# Nanobody variants against an Enterobacteriaceae helix-turn-helix transcriptional regulator

Target sequence: MILDAQVNNDELLDRICQVYGFTQKIQLARHFNIAASSLQNRYTRGTVSYDFAVQCALETGASLLWLLTGQGSQYDSKPSPT

Starting nanobody, numbered sequentially along the chain: QWQLVESGGGLVQAGGSLRLSCTASGFSIGSYMVGWYRQTAGNEREWVAFIDKGGYTRYADSVKGRFTISRDNAKNTVYLQMNSLKPEDTAVYYCAAAFIYRDGLRLYIELYWGQGTPVTVSS

Predicted starting complex, target first:
């Protein structure tokens, strides 16, 4: 898949929290095995957390497109034979 | 031709072990995050295990302590070692690898799935 849209990191992290059911940002840091200061830096710098998006998609079946953009279905509902 | 191929499935008695392999061709799996899933007929696909590029692993609660995911980048392969197997572990097992690559404003997102390898655990 090729995507030409800009990704908003705050919205991405919010959707990841939605998928995992996290209500506190410390839960993100704990889940992704990073220090709280490293998570703070991701928010402060606005660098897109593609690594979190990929892990979330693999762990939960959430759609990478939806995680990154909010568009399409929230979950990958089936394996594609093609 | 870029693909993942699972192997190592089969019939095993409860309490037994199997090692599944997920081998990439056409790309290097060492730079990718990899997950294992399983699916029974009529049910949703269930996540089983995850390994990141640096070797950090996570497991579903149902398999913790029994299954181990590992990678051998020299063989371009990720393994799922399944010990102490139970009849409820019977499923088709799939691996998936994902990469994200940015070139300027363009984001390339690839998610590779294997074809699945069936595992049957008899009582």
């Amino acid at each position: 898949m090729i995507l030409d849209a800009q990704v908003n990191n705050d919205e991405l992290l919010d959707r990841i929290c939605q998928v995992y059911g996290f209500t506190q940002k410390i839960q993100l840091a704990r889940h992704f095995n990073i220090a709280a200061s490293s998570l703070q830096n991701r928010y402060t710098r606005g660098t897109v957390s593609y690594d979190f998006a990929v892990q979330c998609a693999l762990e939960t079946g959430a759609s990478l497109l939806w995680l990154l953009t909010g568009q399409g279905s929230q979950y990958d509902s089936k394996p594609s034979p093609t | 031709q870029w693909q993942l191929v699972e192997s190592g499935g089969g019939l095993v008695q409860a309490g037994g072990s199997l090692r599944l392999s997920c081998t990439a061709s056409g790309f290097s799996i060492g730079s990718y995050m990899v997950g294992w899933y399983r699916q029974t007929a009529g049910n949703e696909r269930e996540w089983v295990a995850f390994i990141d590029k640096g070797g950090y692993t996570r497991y579903a609660d149902s398999v913790k302590g029994r299954f181990t995911i590992s990678r051998d980048n020299a063989k371009n392969t990720v393994y799922l070692q399944m010990n102490s197997l139970k009849p409820e572990d019977t499923a088709v097992y799939y691996c998936a690898a994902a990469f994200i690559y940015r070139d300027g404003l363009r984001l390339y997102i690839e998610l590779y799935w294997g074809q699945g390898t069936p595992v049957t655990v008899s009582s």

All structures and outcomes here are computed predictions, untested by experiment.

## The framework face and CDR3

The first mutant combines R58E and L107V. Binder R58, in the framework, forms a salt bridge with target E59 and touches H31, while L107 in CDR3 pairs backbones with target L3 and rests against L3 and Y50. The expectation is that the pair weakens binding relative to the starting design, which remains the baseline. No reliable pose emerges; repulsion from target E59 and a shorter hydrophobic side chain could both contribute.

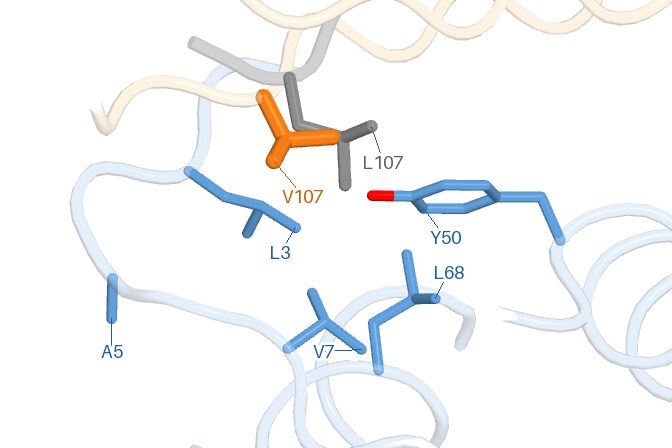
L107V beside target L3, Y50 and L68, with the old side chain gray, the new one orange and target residues blue. Only one of the repeated predictions is pictured each time, with dashes for its possible hydrogen bonds; a bond that most other predictions lack is treated as absent in the text.

V34P and G35K change two CDR1 residues that only graze target L58. With these substitutions, predicted affinity drops sharply. The binder cannot be placed with confidence, perhaps because proline distorts its backbone or because lysine brings charge to a nonpolar surface.

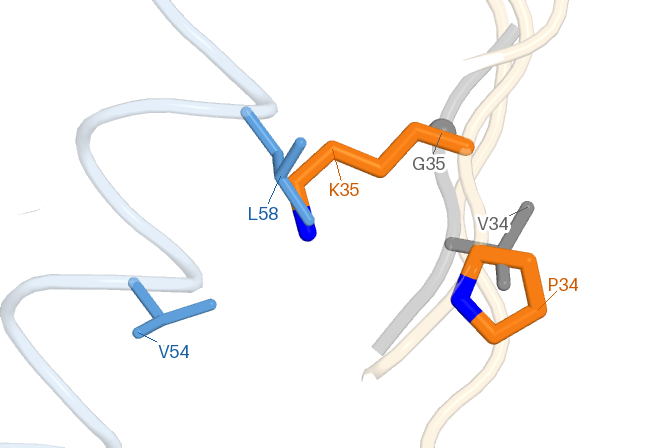
V34P and G35K near target V54 and L58, laid onto the baseline pose.

I100V removes one methyl group from a CDR3 residue lying against target helix residues Y50 and V54. Should the binder carry it, affinity is predicted to rise greatly, and this mutant becomes the baseline. Valine keeps both contacts and adds target L64 and L68, while binder L107 also reaches L68. The smaller side chain probably lets the loop settle closer.

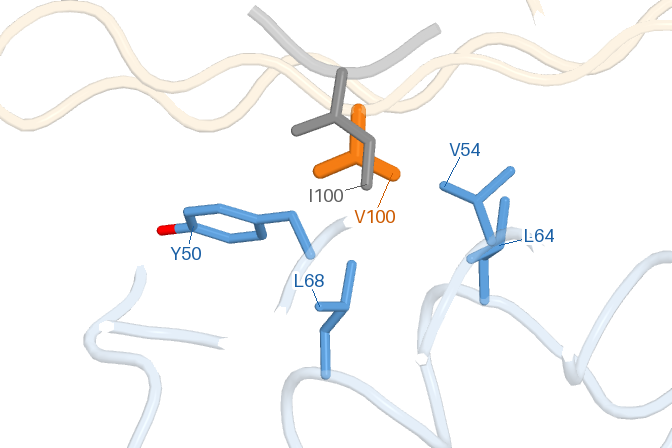
I100V among target Y50, V54, L64 and L68.

V100W puts a large aromatic ring where valine meets target Y50, V54, L64 and L68. This variant is expected to bind far more weakly than the baseline. Tryptophan exchanges target L64 and L68 for D51. Binder Y37, F50 and A98 lose interactions with target L58, although binder L111 gains one, suggesting that the bulk disturbs the neighboring interface.

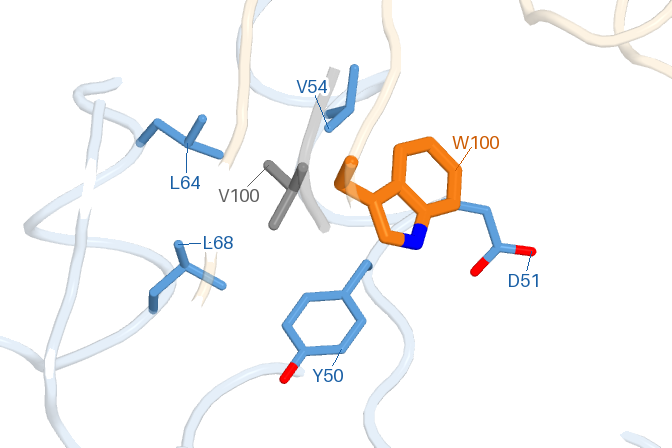
V100W with target Y50, D51, V54, L64 and L68.

## The target's N-terminal strand and nearby helices

Y56F comes with I109T. Binder Y56, in CDR2, hydrogen-bonds to the backbone of target H31 and touches N33; I109, in CDR3, pairs backbones with target M1 and nestles among M1, L3, L64, L65 and L68. The prediction for the pair: a much poorer binder than the baseline. Phenylalanine loses the hydrogen bond, and threonine keeps its backbone pairing but packs against only target L64. Either loss could matter.

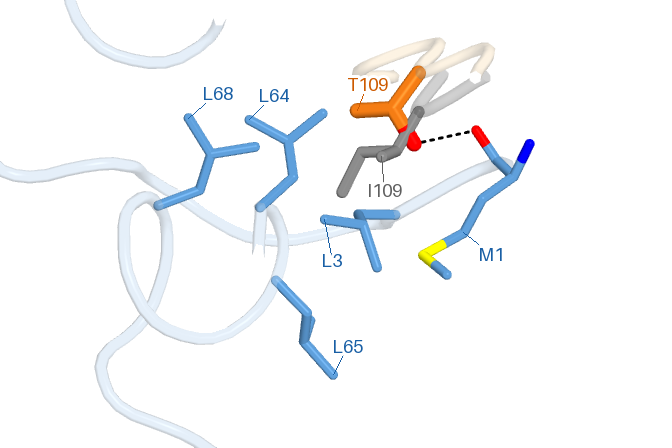
I109T among target M1, L3, L64, L65 and L68.

R58G and I109T alter the binder's salt-bridge partner for target E59 and its isoleucine among the target leucines. Grafting them onto the baseline greatly loosens its modelled grip. No dependable pose results, plausibly because a charge pair and a hydrophobic anchor disappear together.

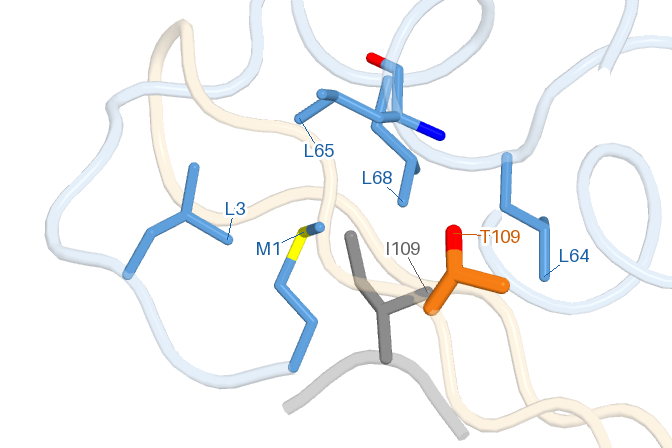
I109T laid onto the baseline pose, near target M1, L3, L64, L65 and L68.

V100I restores isoleucine beside target Y50 and V54, and Y108S shortens a CDR3 residue resting on target I2. The forecast is that they weaken binding substantially. Serine only brushes target M1 and I2, and binder I109 loses target L3. Isoleucine 100 is already disfavored on its own, so the serine's share is unclear.

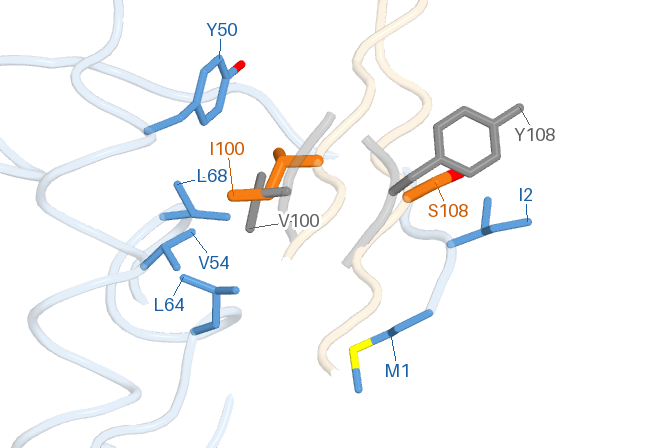
V100I and Y108S with target M1, I2, Y50, V54, L64 and L68.

G35K and R106F replace the glycine near target L58 and a CDR3 arginine lying against target I2. In that event, computed affinity decreases steeply. The complex has no trustworthy pose. Both mutants carrying G35K share this behavior, which casts suspicion on the lysine without isolating it.

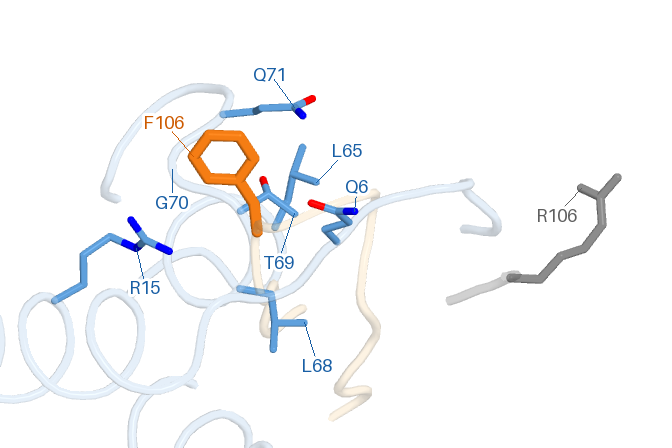
R106F laid onto the baseline pose, with target Q6, R15, L65, L68 and T69 among the residues drawn.

Y56F and V100I revisit the binder's hydrogen bond to target H31 and its valine among target Y50, V54, L64 and L68. Should the binder carry both, its predicted affinity falls a long way. The hydrogen bond goes, position 100 loses target L64, and binder R102 loses its bond to the backbone of target A5. The return to isoleucine may be explanation enough.

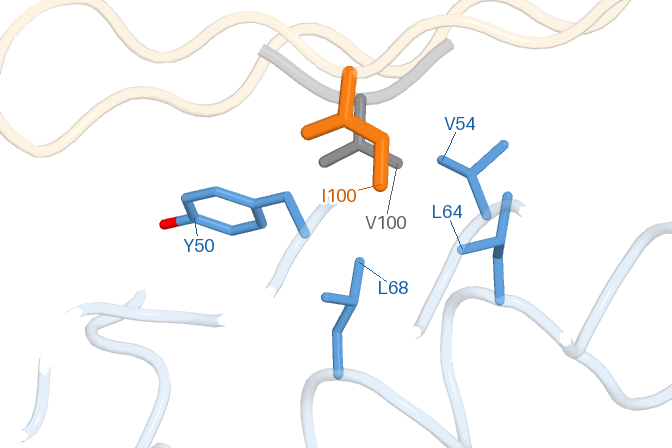
V100I beside target Y50, V54, L64 and L68.

## The target helix from Y50 to E59

R58Y alone replaces the framework arginine paired with target E59. The variant is expected to show much weaker binding than the baseline. Tyrosine merely skims target F32 and N33, and binder Y56 loses its contact with N33. The likely cause is the missing salt bridge, which a neutral ring cannot supply.

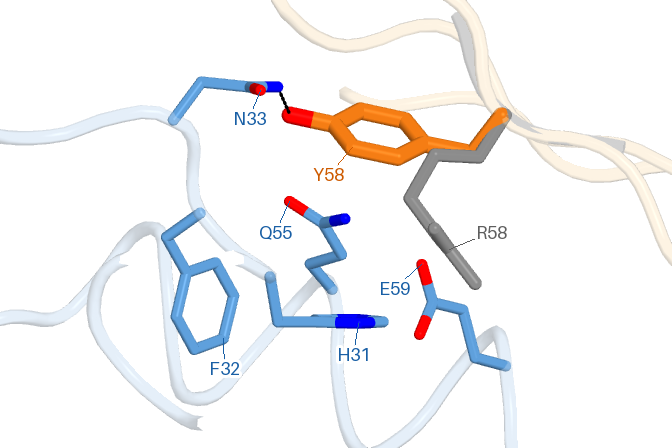
R58Y near target H31, F32, N33, Q55 and E59.

M33T and R58N change a CDR1 methionine spanning target D51, V54 and Q55, along with that same arginine. With both in the binder, the prediction is far poorer binding than the baseline. The pose is uncertain. Asparagine lacks the charge to pair with target E59, and threonine may be too short to cover the helix.

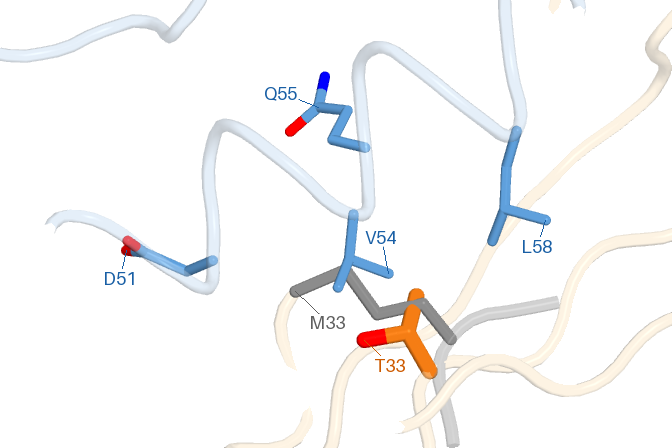
M33T facing target D51, V54, Q55 and L58.

M33Y and V100I enlarge two binder residues that both touch target V54. Adding them to the baseline loosens its predicted grip considerably. Tyrosine keeps target D51 and V54 but trades Q55 for Y50, and binder I109 loses target L3. Isoleucine retains all of valine's partners, so any cost it carries presumably lies in how closely it fits.

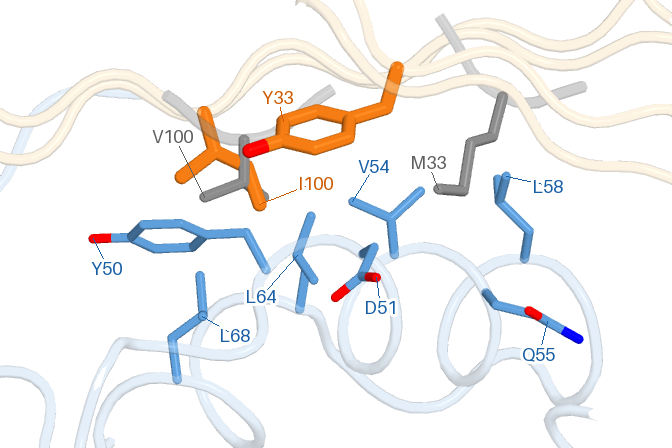
M33Y and V100I with target Y50, D51, V54, Q55, L64 and L68.

M33Y is next paired with L111K, changing the methionine on the target helix and a CDR3 leucine at the fringe of target L58 and D76. The expectation is that binding weakens. Lysine forms a salt bridge with target D76, but tyrosine lacks the contact with target Q55, and binder I109 loses packing against target M1 and L3. The new charge pair apparently does not make up for these losses.

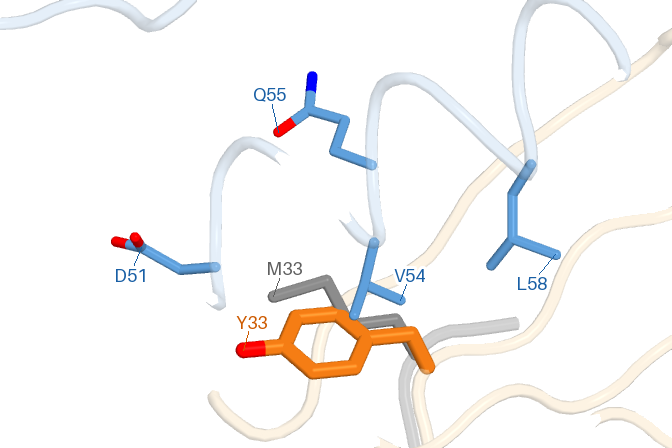
M33Y beside target D51, V54, Q55 and L58.

## The hydrophobic patch and the interface rim

L107K changes the CDR3 leucine that pairs backbones with target L3 and touches L3, Y50 and L68. With this substitution, affinity is predicted to decrease sharply. No convincing pose remains. Burying a charged amine among these largely nonpolar side chains is probably too costly.

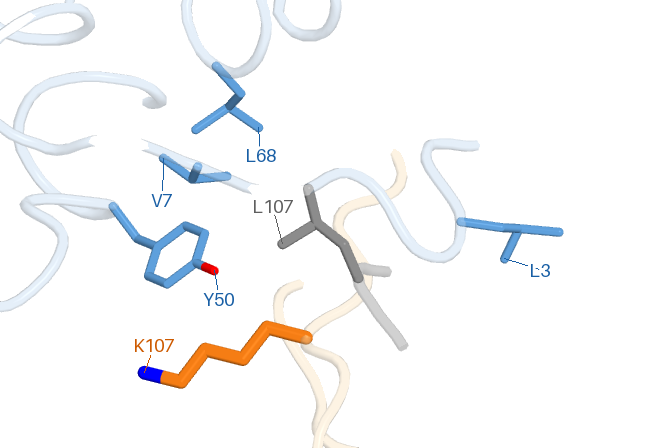
L107K among target L3, V7, Y50 and L68.

S31P in CDR1 and K53T in CDR2 affect residues with no lasting target contact. Should the binder carry them, its modelled affinity rises, and both join the baseline. Neither new residue engages the target steadily, and the one new encounter brings binder R45 near the like-charged target K78. The contacts do not explain the gain.

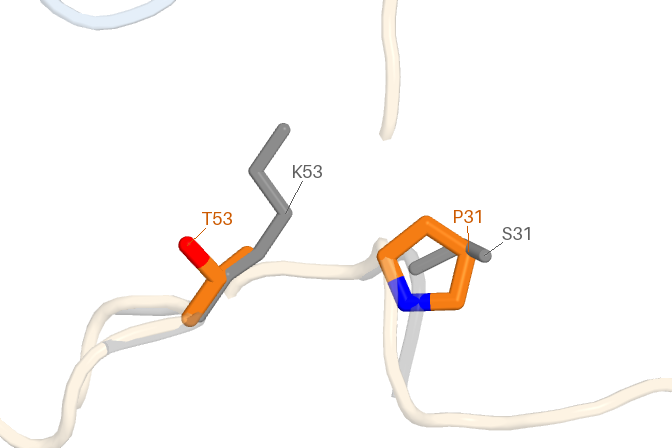
S31P and K53T, with no target residue close enough to draw.

F50Y adds a hydroxyl to a framework ring lying on target Q55, L58 and E59, while I109Y enlarges the residue among target M1, L3, L64 and L68. This variant is predicted to bind far more weakly than the baseline. Its placement is unreliable. Crowding or a buried hydroxyl at either site could be responsible.

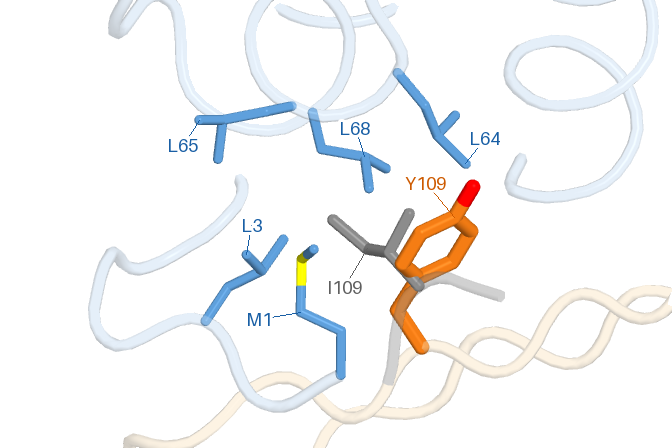
I109Y with target M1, L3, L64, L65 and L68.

Y56N and F99R replace a CDR2 tyrosine that now touches only target N33 and a CDR3 phenylalanine that grazes target V54. The computed verdict: a better binder than the baseline, so both are carried forward. Asparagine makes no steady contact, and arginine stays just as marginal to target V54. The contacts offer no reason for the improvement, and neither substitution can take sole credit.

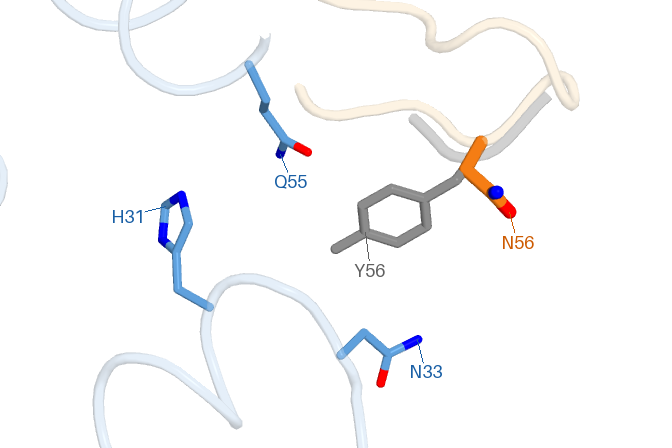
Y56N near target H31, N33 and Q55.

## CDR1 against the target helix

M33Y now appears alone, at the methionine covering target D51, V54 and Q55. Grafting it onto the baseline loosens the predicted grip. Tyrosine again loses target Q55, although binder R58 gains a hydrogen bond to the backbone of target H31. Flexible methionine probably follows the helix surface better than a rigid ring does.

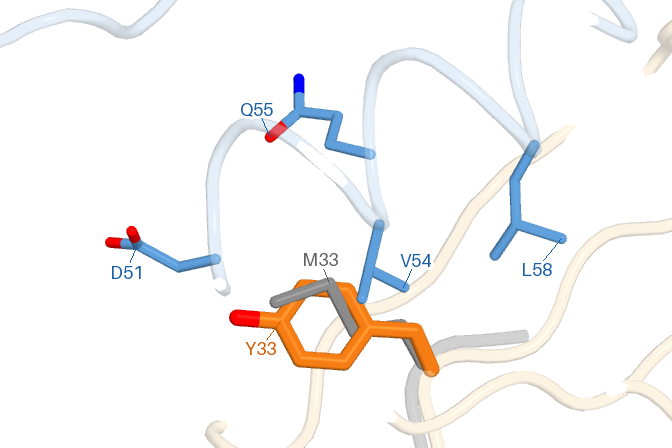
M33Y against target D51, V54, Q55 and L58.

M33D and G35F change that methionine and the glycine at the edge of target L58. The forecast is that they weaken binding severely. Aspartate scarcely reaches target D51, whose charge may repel it. Phenylalanine covers target D51, V54, Q55 and L58, but the pose shifts: binder F50 loses target Q55 and L58, and binder Y37 loses its hydrogen bond to L58. The ring may gain its contacts by displacing established ones.

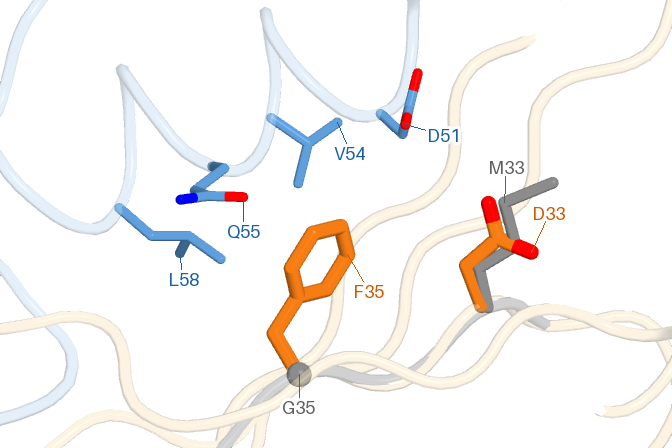
M33D and G35F near target D51, V54, Q55 and L58, with the baseline binder laid onto the new pose.

## The whole interface

The best design carries S31P, K53T, Y56N, F99R and I100V. It has a confidently modelled interface and is predicted to bind far better than the starting design.

Final sequence: QWQLVESGGGLVQAGGSLRLSCTASGFSIGPYMVGWYRQTAGNEREWVAFIDTGGNTRYADSVKGRFTISRDNAKNTVYLQMNSLKPEDTAVYYCAAARVYRDGLRLYIELYWGQGTPVTVSS

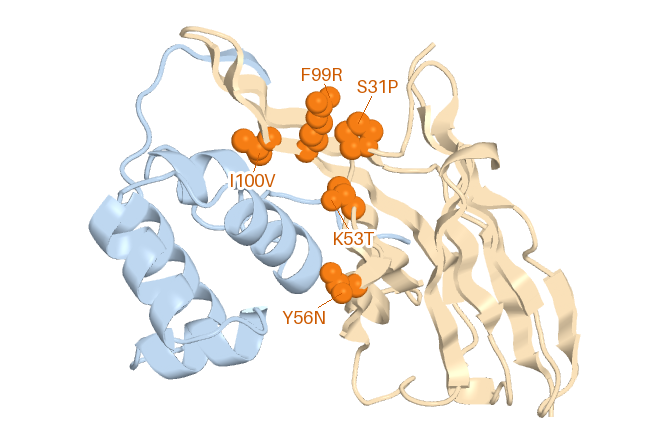
The final complex, with the target pale blue, the binder pale orange and side chains that differ from the start as orange spheres.

The predictions favor a CDR3 that pairs with the target's N-terminal strand and fills the adjoining hydrophobic patch with aliphatic side chains. Binder L107 and I109 provide both backbone hydrogen bonds and nonpolar packing. Position 100 prefers compact valine to isoleucine or tryptophan against target Y50, V54, L64 and L68. Around them, binder R106 and Y108 lie on target I2, and binder R102 hydrogen-bonds to target A5 and Y50.

Along the target helix, the predictions favor flexible methionine at binder position 33 and arginine at 58 to pair with target E59. Binder Y37, W47 and F50 supply an aromatic surface for target Q55, L58 and E59, though none is tested alone. Binder positions 31, 53, 56 and 99 make little contact and have room for change.

The clearest things to avoid are extra bulk at binder position 100, lysine at 107, tyrosine at 33 and loss of the salt bridge at 58. Large side chains at 35 and polar or bulky ones at 109 also look unfavorable, although that evidence comes only from paired substitutions.